The target is a DUF3263 domain-containing protein from an unclassified Aeromicrobium: MTAEDAVDETQDVEPTSRPRDVITESDHELIKIWSQAWRYPGMRNAKVMEVTGLSVTRAAQRLNELIDMPEALAAHPVEVNRLQRIRRKVPATVTGP

The starting binder is an antibody Fv: VH: DVQLQESGPSLVKPSQTLSLTCSVTGDSISNKLWSWIRKFPGNRLEYMGYVDRYGSTGYNPSLKSRISITRDTSKNQYYLDLNSVTTEDTATYYCANFLLDYWGQGTLVTVSA VL: DIVLTQSPATLSVTPGNSVSLSCRASQSVEDDLHWYQQKSHESPRLLIKYAGLRESGIPSRFRGRGRGTRFRLSINSVETEDFGMYFCQQSQEQLATFGGGTKLEIK

Predicted complex (target, then binder):
Amino acid sequence: MTAEDAVDETQDVEPTSRPRDVITESDHELIKIWSQAWRYPGMRNAKVMEVTGLSVTRAAQRLNELIDMPEALAAHPVEVNRLQRIRRKVPATVTGP
Amino acid sequence: DVQLQESGPSLVKPSQTLSLTCSVTGDSISNKLWSWIRKFPGNRLEYMGYVDRYGSTGYNPSLKSRISITRDTSKNQYYLDLNSVTTEDTATYYCANFLLDYWGQGTLVTVSA
Amino acid sequence: DIVLTQSPATLSVTPGNSVSLSCRASQSVEDDLHWYQQKSHESPRLLIKYAGLRESGIPSRFRGRGRGTRFRLSINSVETEDFGMYFCQQSQEQLATFGGGTKLEIK
Repeated sequence: MTAEDAVDETQDVEPTSRPRDVITESDHELIKIWSQAWRYPGMRNAKVMEVTGLSVTRAAQRLNELIDMPEALAAHPVEVNRLQRIRRKVPATVTGP
Repeated sequence: DVQLQESGPSLVKPSQTLSLTCSVTGDSISNKLWSWIRKFPGNRLEYMGYVDRYGSTGYNPSLKSRISITRDTSKNQYYLDLNSVTTEDTATYYCANFLLDYWGQGTLVTVSA
Repeated sequence: DIVLTQSPATLSVTPGNSVSLSCRASQSVEDDLHWYQQKSHESPRLLIKYAGLRESGIPSRFRGRGRGTRFRLSINSVETEDFGMYFCQQSQEQLATFGGGTKLEIK
């Protein structure tokens, strides 16, 4: 068992068993949580992992996919617009807690 | 309500594979991250690794070539396999959630000829 | 790899007196520093999260402070049930690391 098992061909891609244009309940929560102001960035990361079941790094990858989806913008217009602005200033991967 | 319980052998011979099970009750393992930690004689704690909801893992680099963490959602269990053990792997092994706020009781595994 | 150094290794105290335990990180962990208690034959118990936030059910005599690389856990008026091991743990990185521990024992 190796890092390849943890970061195999799916490093930047969600499993194919879930259609890309389907937004789940955990996806809605991820958008809401990430867009909030957090006094402790580590608490945001913990909450993100709790609701998604993913490491922060993988959850950030999913979030980047979500904020490009029309359905996400329709459901969370303020949050998605803000997150898109933040992405312009920060690389696609999470830079820290 | 959430409880974690380690099970497996208490004695393993050098060069063998140490295999442990964590049984989780009071919550489903399917959509969360789960961890293994060990405590050596002398009270040193070492984080071993985790498994996420899709079965992807992150491992302590010191164990990377020897460790495997897997899960079986139908049994609500996740597992640790540690290959090629030596006496230096003697420790109390704990399962825990990723945030380390729920821990199992721990199980002592001795590696001895 | 973030190394957490705890001091002292052992701390002897008479119940009723107060103590302070130190944890130093080799690089900044910001607020991502947590404190655990472990008594003989028990699993670790989370006391303080994010440097200063007491976990539910933890007595107010336990207080944490610090940020960055230097952290302290204070126990005011130590009670007999407080004796045991204390560990700090960082969650700045996905793979946690722990300090070497401080043993709190009766004087």

The site comprises two neighboring patches of the target. The light chain covers Y40, G42 and M43, while the heavy chain meets helical A46 and M49 and the segment from loop residue G53 to R58. Binder residues carry H: (heavy) or L: (light) and are numbered sequentially along each chain; target residues have no prefix. All structures, and the binding outcomes drawn from them, are computed rather than measured.

The first candidate carries H:G58V in CDR-H2, and its predicted affinity sinks far below that of the starting design. The glycine makes no steady target contact, and the variant cannot be placed reliably, so contacts do not explain the loss. The backbone may need glycine's flexibility or small size.

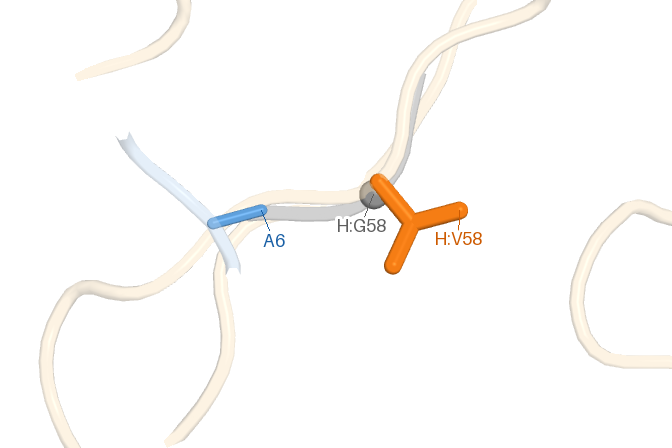
H:G58V laid onto the earlier pose near target A6, with the old residue gray, the new one orange and the target blue. The close-ups each come from a single predicted structure, whose polar contacts are dashed; the description keeps to bonds found in a majority of the models.

A candidate combining H:L33S, H:S56L, H:Y59W and L:Y50F is predicted to bind far less tightly than the start. Originally, H:L33 packs against M49, G53 and L54, and L:Y50 lies on G42 and M43, hydrogen-bonding to the G42 backbone. H:S56 only grazes R58, and H:Y59 has no stable contact. The variant yields no dependable pose, and no single mutation can be blamed.

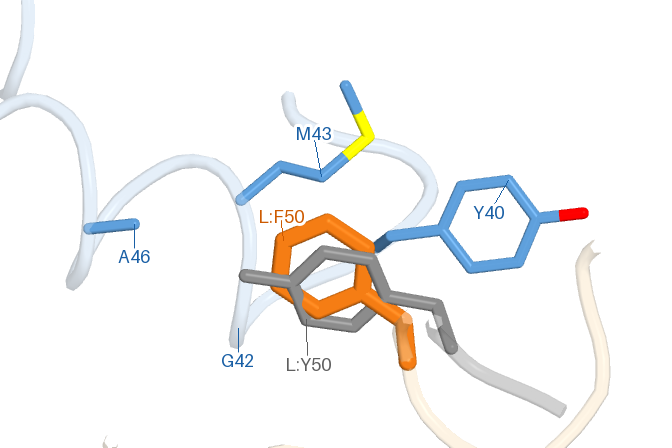
L:Y50F with target Y40, G42, M43 and A46.

Introducing H:D52E into CDR-H2 increases predicted affinity, and the mutation is kept. Aspartate already packs against L54 and forms a salt bridge with R58. In a shifted pose, glutamate retains both, packs against S55 and R58, and hydrogen-bonds to the S55 backbone and side chain. Its extra methylene plausibly lets one carboxylate reach both residues. Nearby, H:S56 settles against R58, while H:R53 leaves L54.

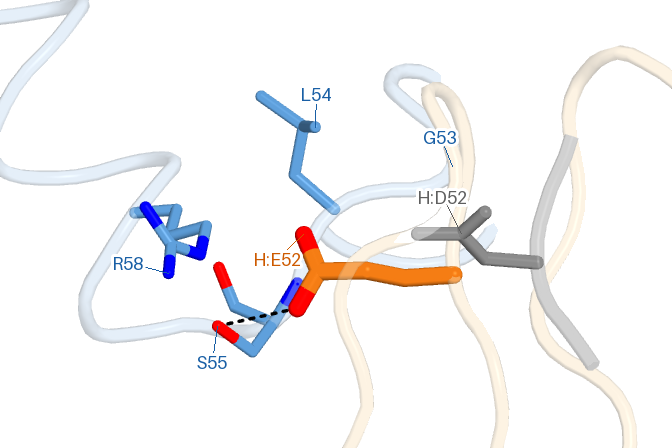
H:D52E with target G53, L54, S55 and R58.

With L:Q94D in CDR-L3, the target is expected to be held more tightly, and this mutation also carries forward. The glutamine, initially hydrogen-bonded to T57, only brushes S55, V56 and T57 in the best design so far. Aspartate restores the bond as the pose shifts, and the H:T57 backbone gains a hydrogen bond to R58. A short acceptor may fit better beside T57.

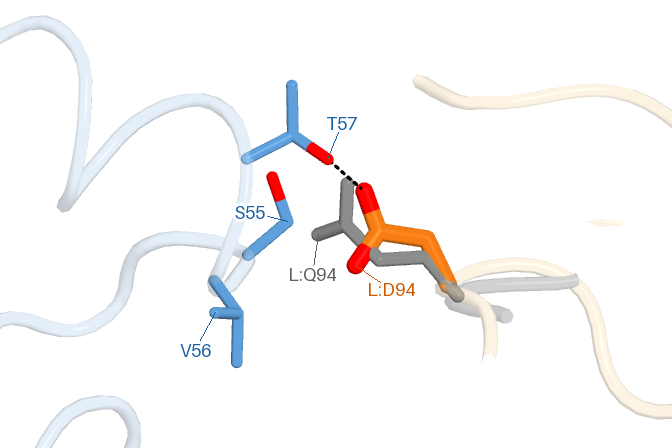
L:Q94D with target S55, V56 and T57, the earlier binder laid onto the variant's pose.

The L:L53F candidate should, by prediction, bind more tightly than the best design so far, and replaces it. This CDR-L2 leucine now rests on M43 alone, whereas phenylalanine spans Y40 and M43 after another shift in pose. A broad aromatic ring probably covers the two side chains more fully.

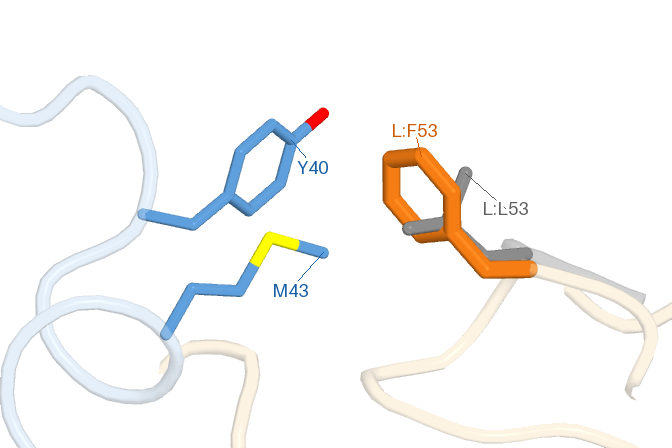
L:L53F with target Y40 and M43.

With H:L33H, H:Y50F, H:S56T and L:F53Y together, computed affinity falls far below that of the best design so far. All four original residues touch the target: H:L33 at M49 and G53 to S55, H:Y50 at S55, H:S56 at R58, and L:F53 at Y40 and M43. Without a trustworthy model of the variant complex, the cause remains unresolved.

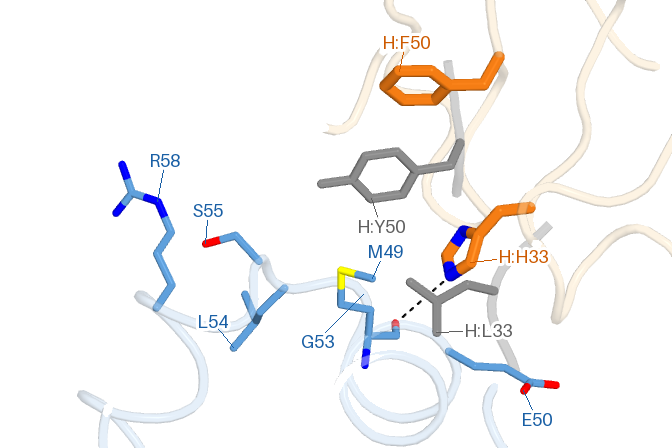
H:L33H and H:Y50F with target M49, E50, G53 to S55 and R58.

The CDR-H3 candidate H:L99Y is modelled as binding less tightly than the best design so far. Leucine packs against A46. Tyrosine reaches M49 as well and hydrogen-bonds to the A46 and E50 backbones, but H:L33 loses its contact with M49. The larger ring may disturb neighboring packing by more than its new bonds repay.

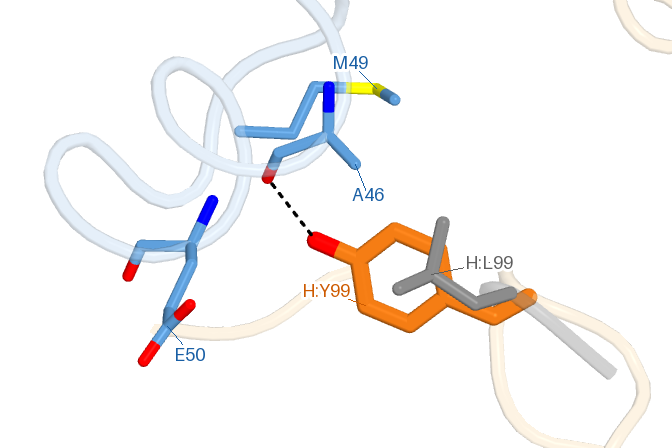
H:L99Y with target A46, M49 and E50.

Introducing H:N31Y, H:Y54S, H:S56T and H:F98L sharply decreases predicted affinity. H:Y54 lies across P15 to R18 and L54, whereas serine merely grazes R58. H:T56 loses the packing against R58, and the hydrogen bonds from H:E52 to the S55 backbone and from H:T57 to R58 disappear. Contacts at H:31 and H:98 hardly change, which points to CDR-H2 without isolating a mutation.

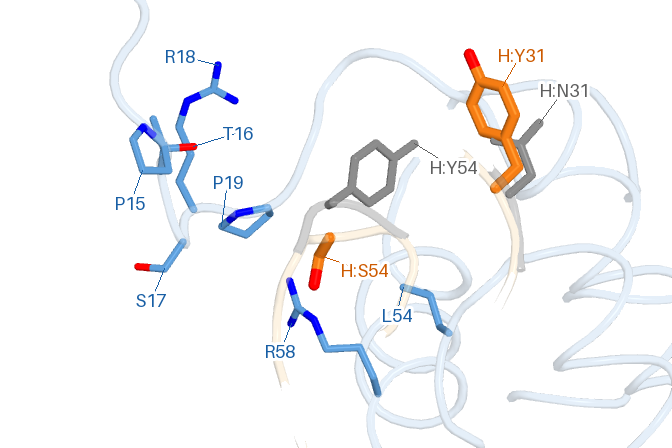
H:Y54S and H:N31Y with target P15 to P19, L54 and R58.

Should L:Y50L be adopted in CDR-L2, the target is predicted to be held far more weakly. Leucine still packs against G42 and M43 but cannot hydrogen-bond to the G42 backbone, and H:E52 loses a bond to S55. The missing hydroxyl need not be the cause, since branched leucine may simply fit this surface poorly.

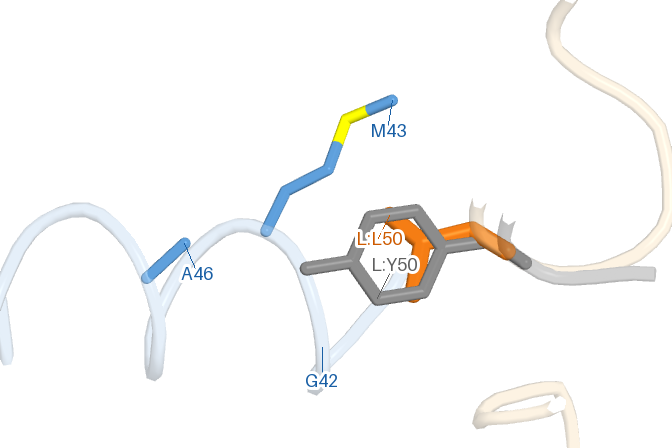
L:Y50L with target G42, M43 and A46.

The H:Y54L candidate is expected to bind less tightly than the best design so far. Leucine maintains none of the tyrosine's contacts with P15 to R18 and L54, and H:E52 again loses a bond to S55. Bridging these two target loops from CDR-H2 seems to require the reach and flat face of a ring.

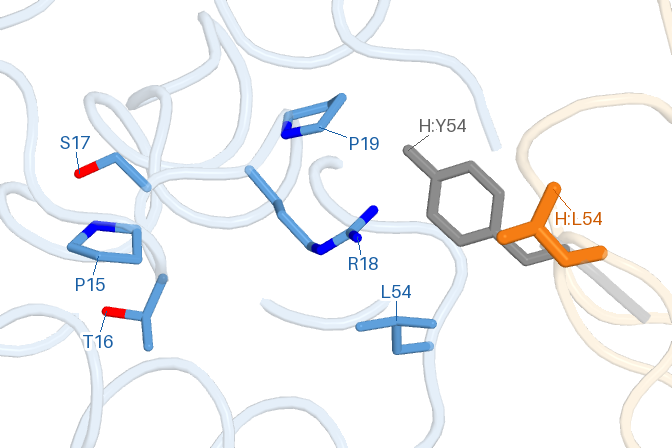
H:Y54L with target P15 to P19 and L54.

For L:D31P in CDR-L1, predicted affinity drops far below that of the best design so far. Proline gives up the aspartate's packing against Y40, and H:Y54 loses L54, although L:D94 gains a hydrogen bond to S55. Proline's constrained backbone may distort the loop and alter how the Fv sits.

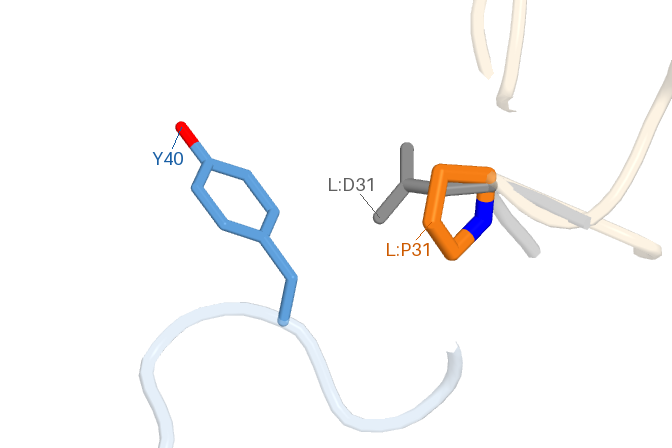
L:D31P with target Y40.

A candidate carrying H:L33A, H:E52N, H:Y54F and L:D94S is computed to bind far less tightly than the best design so far. It docks differently, with H:A33 at E50, H:N52 bonded to the V51 backbone, H:F54 against E25 and S26, and L:S94 against M49. Removing both carboxylates that engage S55, T57 and R58 plausibly releases the earlier pose, though the four effects cannot be separated.

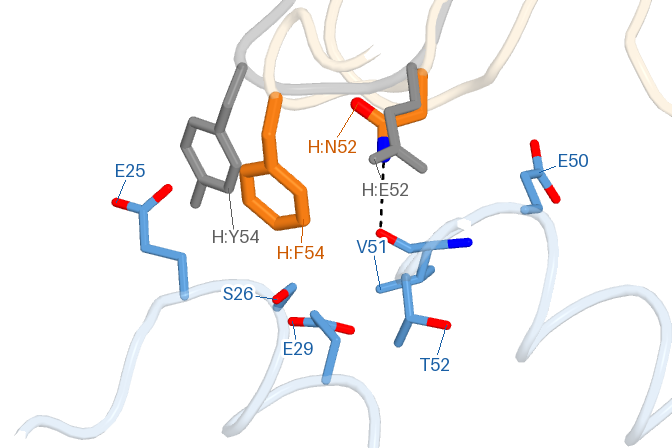
H:Y54F and H:E52N with target E25, S26, E29 and E50 to T52, the earlier binder laid onto the variant's pose.

Introducing L:F53T greatly decreases predicted affinity. Where phenylalanine covers Y40 and M43, threonine scarcely reaches M43. Together with the leucine comparison, this suggests that the patch rewards a large nonpolar surface.

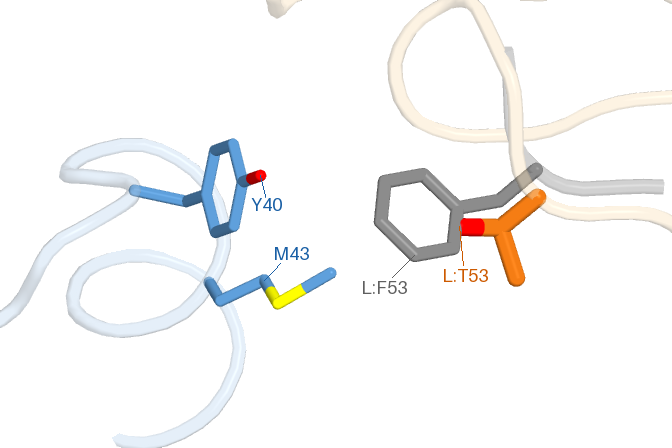
L:F53T with target Y40 and M43.

With H:L33G, H:S56D, H:D101E and L:D31S, the target is predicted to be held more tightly, and all four are kept. H:D56 adds a salt bridge to the serine's packing against R58. Glycine gives up the CDR-H1 leucine's packing, but H:F98 now reaches L54 and S55, perhaps using the vacated space, and H:E52 packs against S55. L:S31 only skims Y40, and H:E101, unlike the aspartate, lies near like-charged E50. The salt bridge and repacking may outweigh these apparent costs, but no mutation is tested alone.

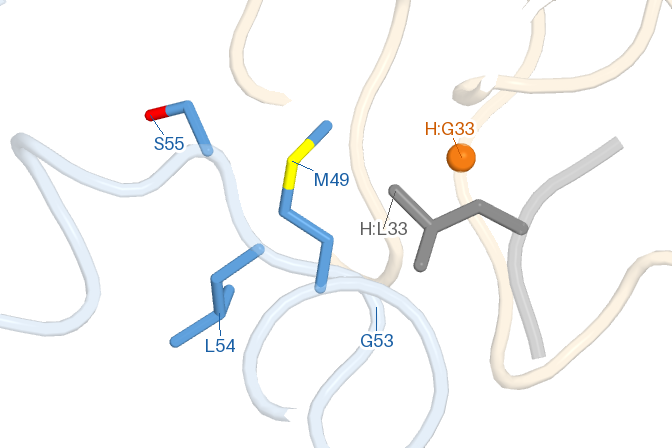
H:L33G with target M49, G53, L54 and S55.

The L:Y50M candidate is expected to bind about as well as the best design so far, which keeps its tyrosine. Methionine packs against G42 and M43 without the backbone hydrogen bond. Elsewhere, H:F98 gains G53, H:E52 loses its S55 packing, and H:E101 is no longer close to E50. The bond thus appears dispensable here. Flexible methionine may fit where leucine does not, although the two are tested in different backgrounds.

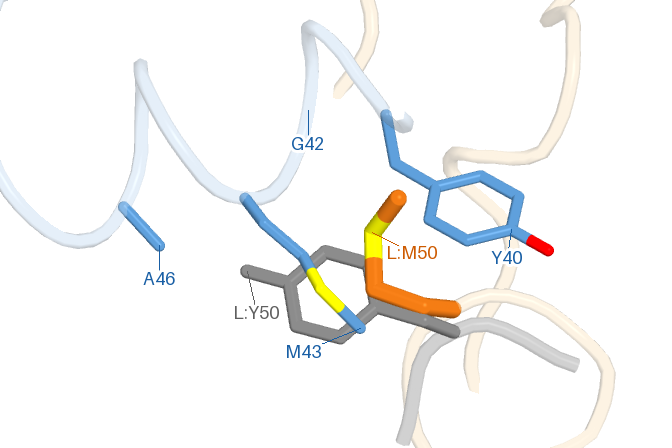
L:Y50M with target Y40, G42, M43 and A46.

For H:F98S in CDR-H3, predicted affinity stays roughly level, and the mutation is not retained. Phenylalanine contacts M49, L54 and S55, while serine only brushes M49. H:E52 also loses its S55 packing, and L:D94 a bond to the V56 backbone. A new hydrogen bond from H:Y50 to R58 may compensate, but the contacts do not fully explain this tolerance.

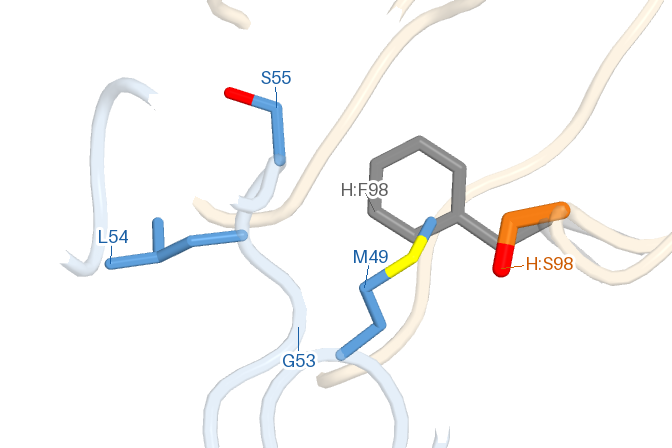
H:F98S with target M49, G53, L54 and S55.

Introducing H:N31D into CDR-H1 leaves predicted affinity essentially unchanged, and asparagine stays. It lightly touches E14, T52 and G53, and aspartate only the latter two, consistent with a peripheral position.

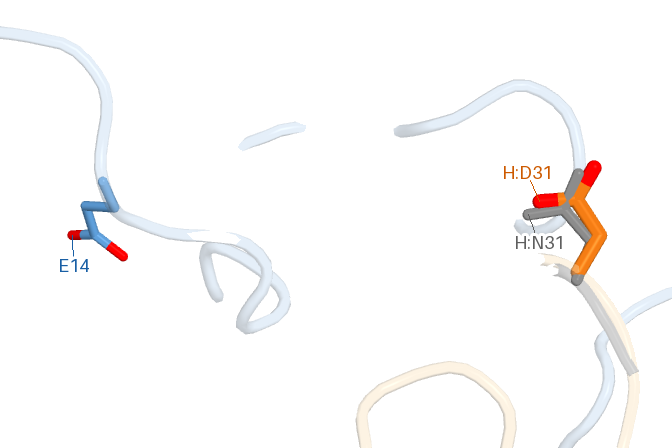
H:N31D with target E14.

The best design overall carries H:L33G, H:D52E, H:S56D, H:D101E, L:D31S, L:L53F and L:Q94D. Its interface is modelled with confidence, and it is predicted to bind far more tightly than the start.

Its sequence is: VH: DVQLQESGPSLVKPSQTLSLTCSVTGDSISNKGWSWIRKFPGNRLEYMGYVERYGDTGYNPSLKSRISITRDTSKNQYYLDLNSVTTEDTATYYCANFLLEYWGQGTLVTVSA VL: DIVLTQSPATLSVTPGNSVSLSCRASQSVESDLHWYQQKSHESPRLLIKYAGFRESGIPSRFRGRGRGTRFRLSINSVETEDFGMYFCQQSQEDLATFGGGTKLEIK

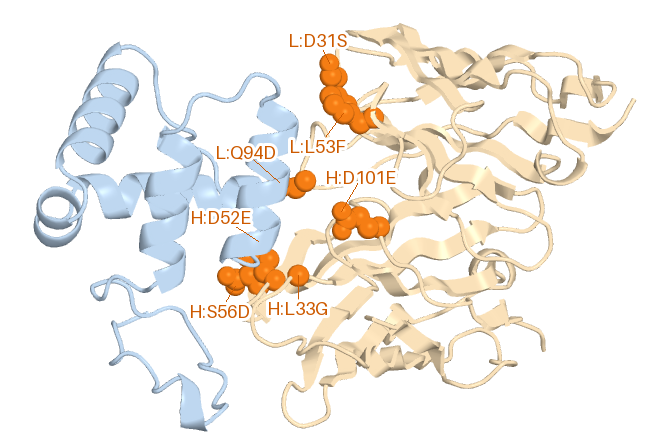
The final complex, with the target pale blue, the binder pale orange and side chains that differ from the start as orange spheres.

The predictions favor acidic side chains facing S55 to R58: glutamate at H:52 to reach both S55 and R58, aspartate at L:94 for T57, and possibly aspartate at H:56 as another partner for R58. They also favor aromatic rings on either side, with phenylalanine at L:53 over Y40 and M43 and tyrosine at H:54 between L54 and the P15 to R18 loop. At L:50, tyrosine or methionine suits G42 and M43, and at H:99 leucine is preferred to tyrosine. H:31 accepts aspartate and H:98 serine, while glycine at H:33 is supported only in combination. The predictions argue against valine at H:58, proline at L:31, leucine at L:50, and smaller, nonaromatic replacements at H:54 or L:53.